# Side-chain changes in a minibinder against an IS110 family transposase

The surface that the binder covers on its target, an IS110 family transposase from Bacillales, is built mainly from helices and a short loop. It combines a stretch of hydrophobic side chains with charged and polar groups, several of them arginines.

Target sequence: MKTDKRDSIRLAQLLRAGELTSVWVPDEDHEALRDLIRARHDAREDLQCSRQRLVHFLLRHGIRPPQGVRNWSVKHREWLKRLTFERASQRIVFQEYLHAINEVEDRMKRIEAQIHEEALQSEHAPVIQALQTLRGVAEVTAVTLVAEIGQFSRFSTQDN

The 64-residue minibinder lays two helices across this surface.

Starting binder sequence: SSEHRELINILYNLQRILRGYQAEGKPEDKDDIELLKFKIRMLAARLGASVDEDMNIYNVDWDQ

The predicted pose of the binder on its target:
């Protein structure tokens, strides 16, 4: 099969990288990955809060999204863009809620781009890339596993 | 915390991925399966959850 040799190489890379990770010494690359992952978690919380503020504002004005439209889909976002309000102050507040959401979305994109760059260039990149060869494991998941499980391996006799 | 819940979601996602590999039953997936089991056990231990020998997860505390 065309993938058997490639899969064997990936398995060997993953096993070797796992052994290297288990013999841990504190370094700046590990801490940077953890900081980025946690910043992404924080941005996700901010996005949820910003979205809730907009939804609450709309509900206070009796505005509900169309039936059968998935929240924050393209159709939902198009519907939001078509909303109008009679008073200028209401239009300003609505636009500020939309702006806050866009700002957090842009921040998440920037953090995820940096996670991608670190995953390619850090000393942990071989493990991160090998984990991604597992069917269903995305880059953020692979980086999170390295950042958080690598903390478990820091309690070896060589750490501190 | 949102970090704790995120890690629990990852734990269950890894289990789902493992069950997919096990259902396919390909001999060439043996090392991938063992790596998934290892990562699941390590993540579960970090979360205070338990994993049995059939890779069932229990004692998950979502509210930490």
């Amino acid at each position: 099969m065309k993938t058997d040799k490639r899969d064997s190489i990936r398995l060997a890379q993953l096993l070797r990288a796992g052994e290297l990770t288990s013999v841990w010494v504190p370094d700046e690359d590990h801490e940077a990955l953890r900081d980025l992952i946690r910043a992404r978690h924080d941005a996700r919380e901010d996005l949820q809060c910003s979205r809730q503020r907009l939804v609450h504002f709309l509900l206070r004005h009796g505005i509900r999204p169309p039936q059968g439209v998935r929240n924050w889909s393209v159709k939902h976002r198009e519907w939001l863009k078509r909303l109008t309000f009679e008073r200028a102050s209401q239009r300003i507040v609505f636009q500020e809620y939309l702006h806050a959401i866009n700002e957090v979305e842009d921040r998440m994109k920037r953090i995820e781009a940096q996670i991608h760059e670190e995953a390619l260039q850090s000393e942990h990149a071989p493990v991160i890339q090998a984990l991604q060869t597992l069917r269903g494991v995305a880059e953020v998941t692979a980086v999170t596993l390295v950042a958080e499980i690598g903390q478990f391996s820091r309690f070896s006799t060589q750490d501190n | 915390s949102s970090e704790h819940r995120e890690l629990i979601n990852i734990l269950y996602n890894l289990q789902r991925i493992l069950r997919g590999y096990q259902a396919e039953g390909k001999p060439e997936d043996k090392d991938d399966i063992e790596l998934l089991k290892f990562k699941i056990r390590m993540l579960a231990a970090r979360l205070g959850a338990s994993v049995d020998e059939d890779m069932n997860i229990y004692n998950v505390d979502w509210d930490q």

All structures and binding effects described here are computed, and none comes from experiment. Each round modifies the template, meaning the best design so far, and every change refers to a binder residue.

## Asp31Met

Asp31, in the binder's second helix, has no steady contact with the target. Once it becomes methionine, the binder is predicted to grip about as tightly as the template does. The methionine finds no lasting partner either, which probably explains the indifference, and the starting design remains the template.

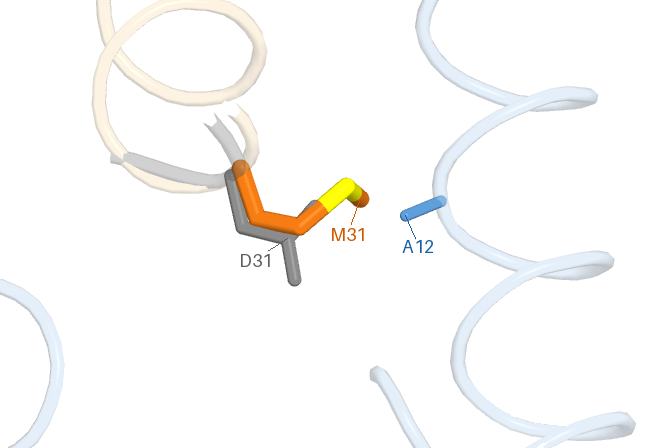
Asp31Met near target Ala12, with the old binder laid onto the new pose, the old side chain gray, the new one orange and the target residue blue. These views use one predicted model apiece and draw its polar contacts as dashes; some don't hold up in repeat predictions, and the text doesn't count them.

## Met42Trp

Tryptophan replaces Met42, which rests on target Ile149 and Phe152 from the second helix. In the prediction, this binder underperforms the template by a wide margin. It cannot be placed on the target with confidence, so its contacts are unknown. The large, rigid indole may not fit where a flexible chain does. Met42 stays.

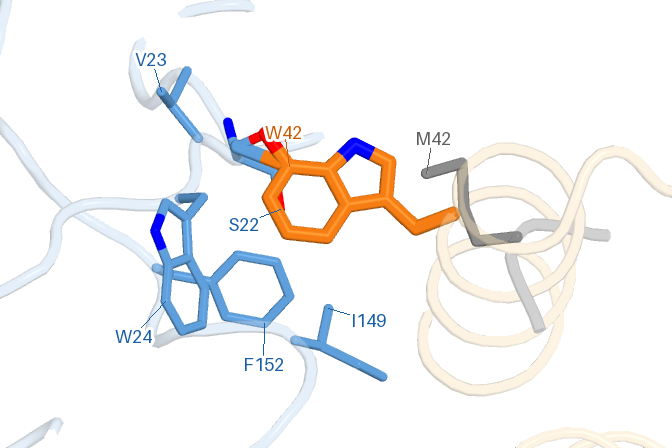
Met42Trp with target Ser22, Trp24, Ile149 and Phe152.

## Glu3Arg

This change reverses the charge of Glu3, which lies against target Arg38 at the start of the first helix. Of the two designs, the better predicted binder is the variant, which becomes the template. Arg3 still leans on Arg38, now bringing two positive charges together, so the contacts do not explain the gain.

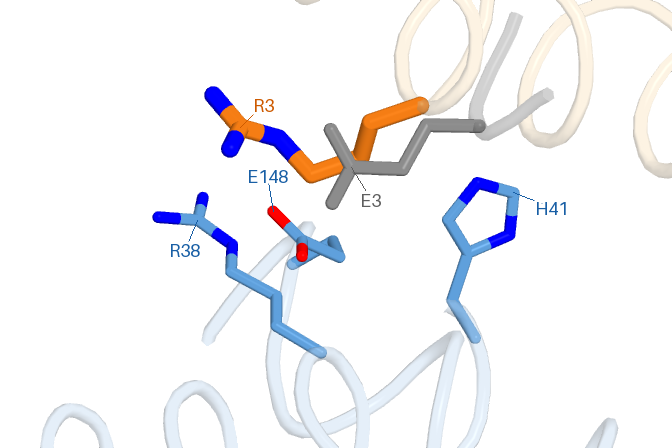
Glu3Arg with target Arg38, His41 and Glu148.

## Leu7Lys

One turn along, Leu7 touches target Glu148 and is changed to lysine. The modelled complex seems more loosely bound. Lys7 forms a salt bridge with Glu148 but sits close to target Arg38, while binder Arg46 loses its own bridge to Glu148. The change apparently trades one ion pair for another at the cost of a hydrophobic side chain. Leu7 is retained.

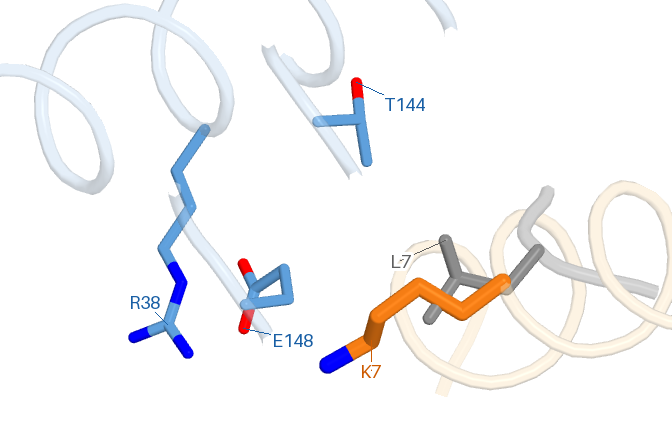
Leu7Lys with target Arg38, Thr144 and Glu148.

## Leu43Val

Leu43, which meets target Ile149 from the second helix, is shortened to valine. The variant likely ranks below the template in predicted binding. Val43 still reaches Ile149, and binder Ile17 adds a contact with target Val137, so no lost partner accounts for the drop. Valine's smaller volume and lower helix propensity may be responsible. Leu43 stays.

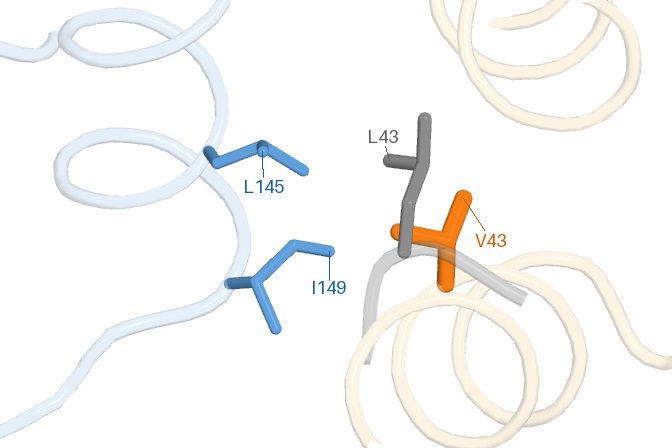
Leu43Val with target Leu145 and Ile149.

## Lys39Leu

Lys39, in the middle of the second helix, lies against target Leu131. Once leucine takes its place, the binder is expected to hold the target more tightly than the template does. Leu39 touches both Leu131 and target Phe152, and binder Arg3 gains a backbone hydrogen bond to target His41. Burying a charge among nonpolar groups is costly, so leucine probably suits this patch better. The change is carried forward.

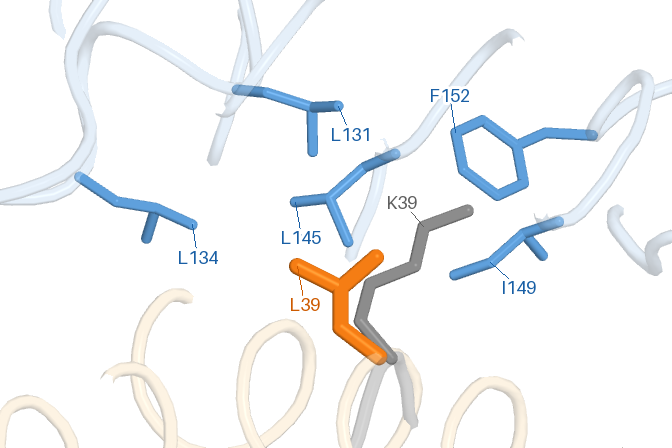
Lys39Leu, with the old binder laid onto the new pose, among target Leu131, Leu134, Leu145, Ile149 and Phe152.

## Arg3Tyr and Glu34Asp

This round puts tyrosine in place of Arg3, which contacts target Arg38 and His41, and aspartate in place of Glu34, a second-helix residue without a steady partner. The resulting binder is predicted to outbind the template.

Tyr3 fits against target Ile37, Arg38, His41 and Glu148, keeps the backbone hydrogen bond to His41 and adds a hydrogen bond to Glu148. Asp34 forms a salt bridge with target Arg16. Meanwhile, binder Glu6 loses a hydrogen bond to His41, and binder Leu43 loses touch with target Ile149. The ring's broad packing, relief of repulsion near Arg38 and the new ion pair could all contribute, and the two changes cannot be credited separately. Both enter the template.

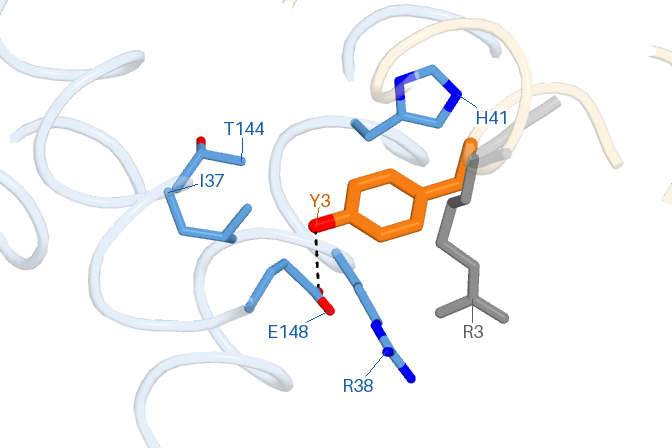
Arg3Tyr with target Ile37, Arg38, His41, Thr144 and Glu148.

## Glu6Tyr

Glu6, in the first helix, rests on target His41 and pairs with target Arg44. Between the template and the tyrosine variant, neither is the better predicted binder. Tyr6 keeps the His41 contact without the salt bridge, while binder Ser2 gains a backbone hydrogen bond to His41 that may offset the loss. Glu6 stays.

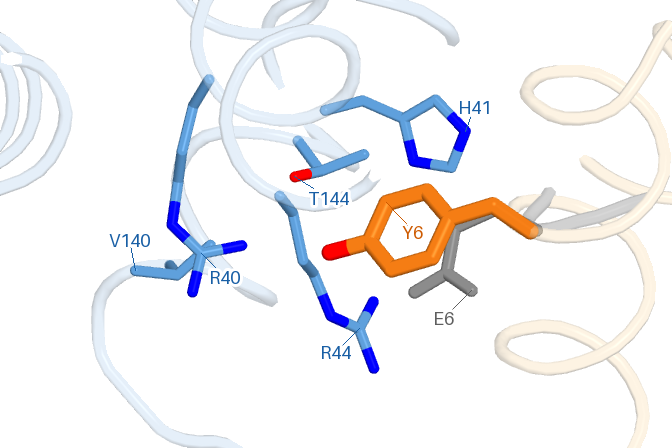
Glu6Tyr with target His41, Arg44 and Thr144.

## Lys26Asn

Lys26 lies in the loop between the two contacting helices, clear of the target. With asparagine here, the modelled complex seems just as tightly bound. Asn26 is equally unengaged, as fits a position outside the interface, and the template is unchanged.

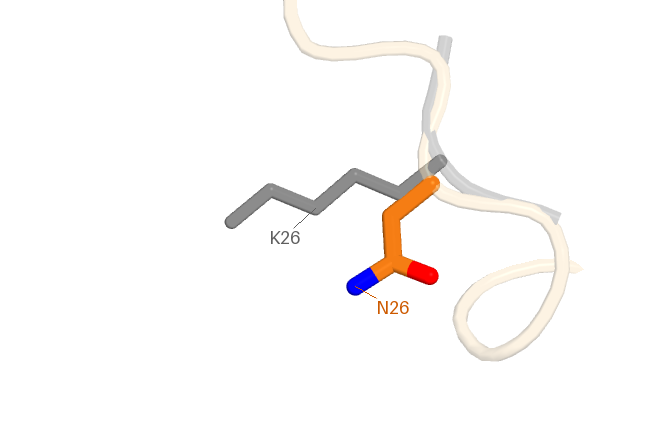
Lys26Asn, with no target residue near enough to draw.

## Met42Arg

Met42, which now touches target Ser22 and Ile149, is changed to arginine. The variant likely ranks alongside the template in predicted binding. Arg42 lies against Ile149 and hydrogen bonds to its backbone; binder Leu43 regains Ile149, and binder Asp31 reaches target Ile9. A flexible chain seems to be accommodated where tryptophan is not, but the template keeps methionine.

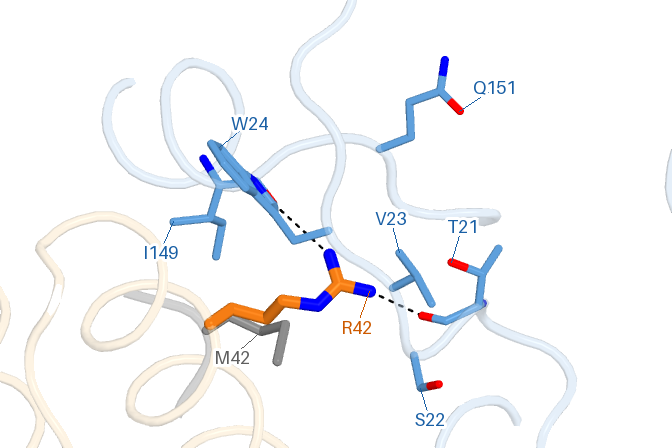
Met42Arg with target Ser22, Trp24, Ile149 and Gln151.

## Asp63Ile

Asp63, in the binder's C-terminal tail, makes no lasting target contact. Once it is changed to isoleucine, the computed grip is about as tight as the template's. Ile63 also stays off the target, and added contacts from binder Ser2 to target His41 and Glu45 bring no evident benefit. The change is not kept.

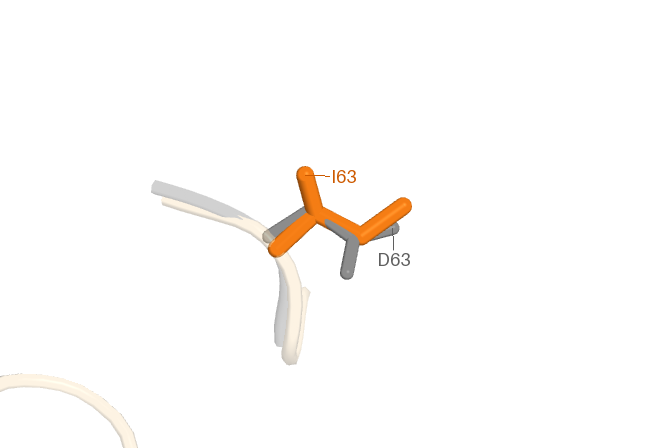
Asp63Ile, with no target residue close enough to show.

## Ile17Glu

Glutamate replaces Ile17, which sits over target Gly136 from the first helix. This binder is predicted to match the template. Glu17 touches both Gly136 and target Arg135, though without a salt bridge, and binder Asp31 again reaches target Ile9. This loop may be exposed enough to tolerate a charge. Ile17 remains.

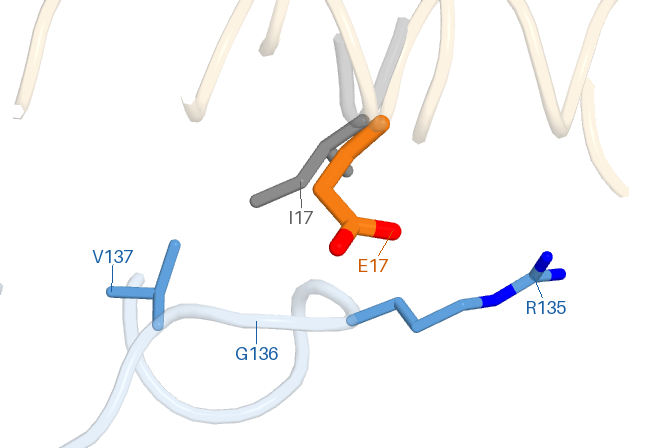
Ile17Glu with target Arg135, Gly136 and Val137.

## Glu6Tyr and Met42Arg

Two earlier changes are combined, replacing Glu6 beside target His41 and Arg44, and Met42 beside target Ser22 and Ile149. Neither variant nor template emerges as the better computed binder. Tyr6 again gives up the salt bridge, and Arg42 again bonds to the Ile149 backbone. The changes show no sign of reinforcing each other, and the template stands.

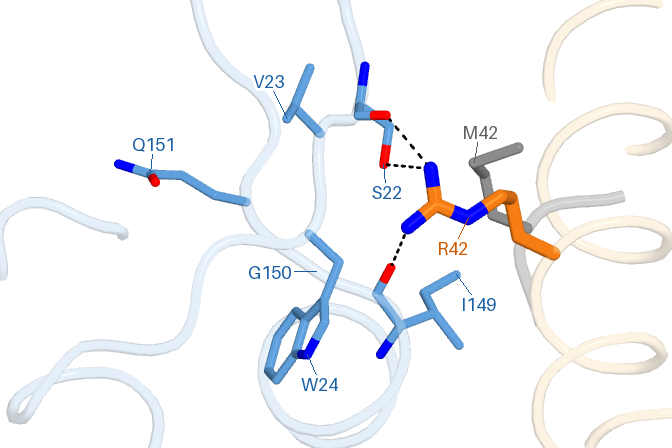
Met42Arg in the double variant, with target Ser22, Ile149 and Gly150.

## Tyr3Asp and Asp32Met

Aspartate replaces Tyr3, which contacts target Ile37, Arg38, His41 and Glu148, while methionine replaces second-helix Asp32, which touches target Leu134. With both changes, the predicted complex seems more loosely bound.

Asp3 makes a salt bridge with Arg38 and a hydrogen bond to His41, but loses Ile37 and Glu148 and approaches the like charge of target Asp42. Met32 keeps Leu134 and adds target Ser8 and Ile9. Among other shifts, binder Ser2 loses a hydrogen bond to His41 and binder Leu35 leaves target Leu131. Removal of the ring is a plausible cause, although this round does not isolate it. Neither change is kept.

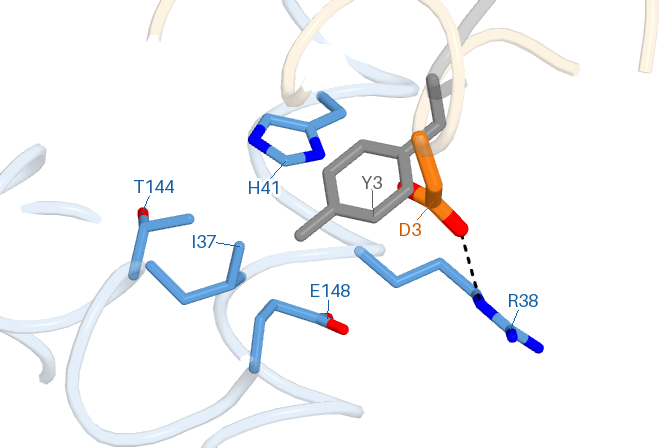
Tyr3Asp with target Ile37, Arg38, His41 and Glu148.

## Glu6Tyr and Gly25Asp

Glu6, the partner of target His41 and Arg44, becomes tyrosine, and Gly25, a loop residue with no steady contact, becomes aspartate. The variant is expected to rank level with the template as a binder. Tyr6 now lies against both target residues, perhaps compensating for the missing salt bridge, while Asp25 stays unengaged. The template is retained.

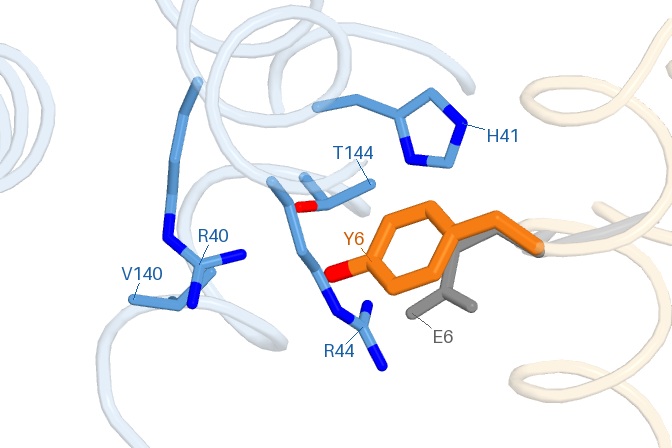
Glu6Tyr with target Arg40, His41 and Arg44.

## Asp32Glu and Ala45Lys

Both changes fall in the second helix, where Asp32 touches target Leu134 and Ala45 has no regular partner. Once they are made, the binder is predicted to hold on about as firmly as the template. Glu32 keeps Leu134, reaches target Lys5 and hydrogen bonds to target Ser8, whereas Lys45 finds no steady contact. The added polar interaction may merely replace one with water. Neither change is adopted.

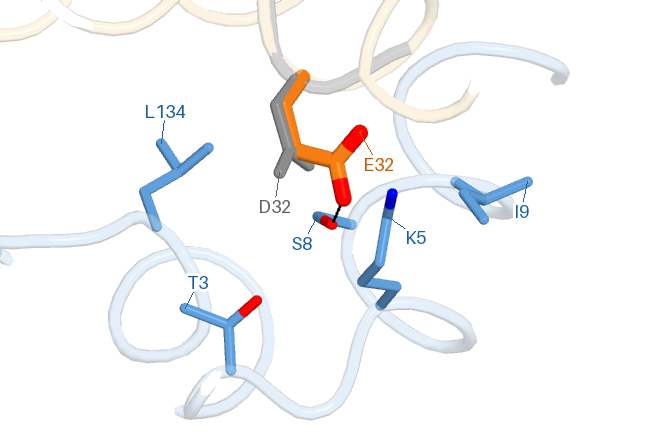
Asp32Glu with target Lys5, Ser8, Ile9 and Leu134.

## Glu6Tyr and Met42Gly

Tyrosine again replaces Glu6 at target His41 and Arg44, while glycine removes the Met42 side chain from target Ser22 and Ile149. In the prediction, this binder matches the template. Tyr6 retains only His41, Gly42 just grazes Ile149, and binder Leu35 picks up target Leu15. Since Glu6Tyr alone is neutral, methionine's packing appears dispensable here. The template is unchanged.

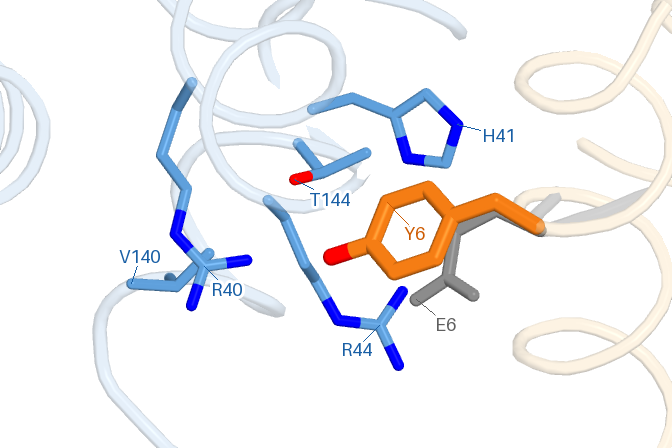
Glu6Tyr with target His41, Arg44 and Val140.

## Asp31Thr and Phe38Tyr

In the second helix, Asp31 now touches target Ala12 and pairs with target Arg16, while Phe38 rests on target Leu15 and Phe152. They become threonine and tyrosine. Of variant and template, the prediction prefers neither. Thr31 disengages and Tyr38 keeps only Phe152, but binder Leu35 takes up Leu15, possibly making good part of the loss. The template stands.

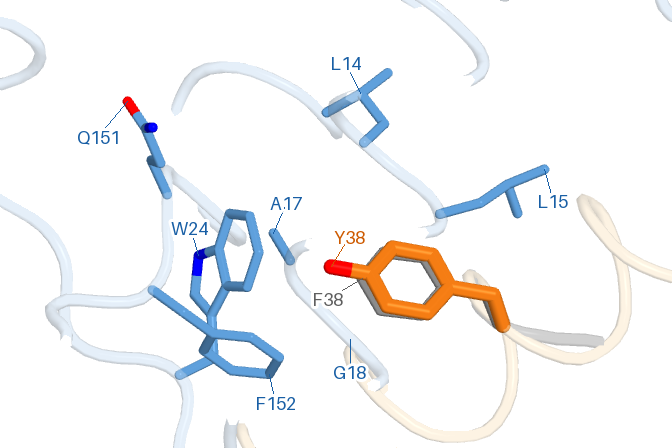
Phe38Tyr with target Leu15, Trp24 and Phe152.

## Asn13Ser and Tyr21Phe

In the first helix, Asn13 only brushes target Gly136, while Tyr21 lies along target Arg135 and hydrogen bonds to its backbone. With serine and phenylalanine in their places, the modelled complex seems as tightly bound as before. Ser13 has no steady partner, binder Phe38 leaves target Leu15, and Phe21 keeps the packing without the hydrogen bond, suggesting that the hydroxyl adds little. Neither change is carried forward.

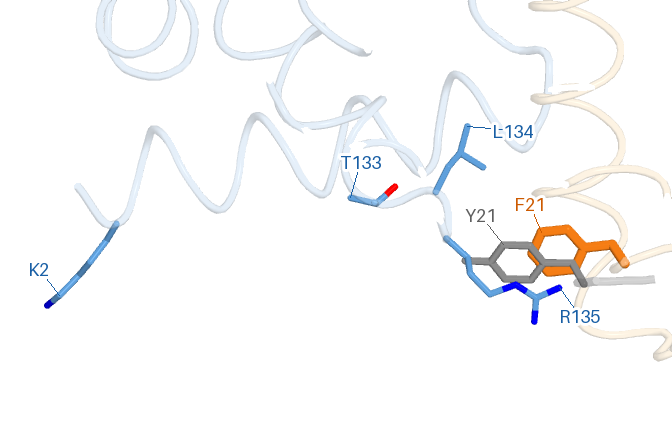
Tyr21Phe with target Thr133, Leu134 and Arg135.

## Glu3Tyr, Glu34Asp and Lys39Leu together

The best design overall is the template set in the seventh round. With these three differences, it ranks far above the starting design in predicted binding.

Final binder sequence: SSYHRELINILYNLQRILRGYQAEGKPEDKDDIDLLKFLIRMLAARLGASVDEDMNIYNVDWDQ

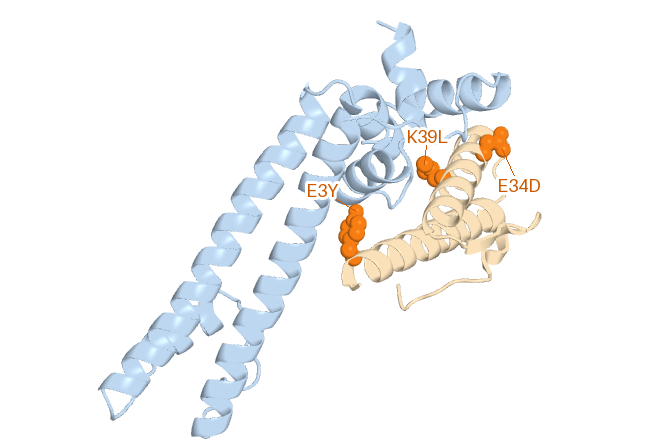
The whole final complex, with the target pale blue, the binder pale orange and the side chains from Glu3Tyr, Glu34Asp and Lys39Leu as orange spheres.

The predictions favor a hydrophobic center. Binder Leu35, Leu36, Phe38 and Leu39 together cover target Leu11, Leu15, Leu131, Leu134 and Phe152, while binder Leu7, Ile10 and Leu14 follow the target helix bearing Thr144, Leu145 and Glu148. Leucine is preferred to lysine at binder positions 7 and 39, and to valine at 43.

Around this center, the favored design has a tyrosine at position 3 that packs broadly and hydrogen bonds to target Glu148, together with an aspartate at 34 facing target Arg16. Salt bridges also join binder Glu24 to target Arg135 and binder Arg46 to target Glu148, though neither binder residue is varied. Binder positions 6, 17, 21 and 31 touch the target yet tolerate the substitutions tried.

The predictions argue against tryptophan at binder position 42, where methionine, arginine and glycine all pass, and against exchanging a well-packed side chain for a charged one merely because a salt bridge is within reach.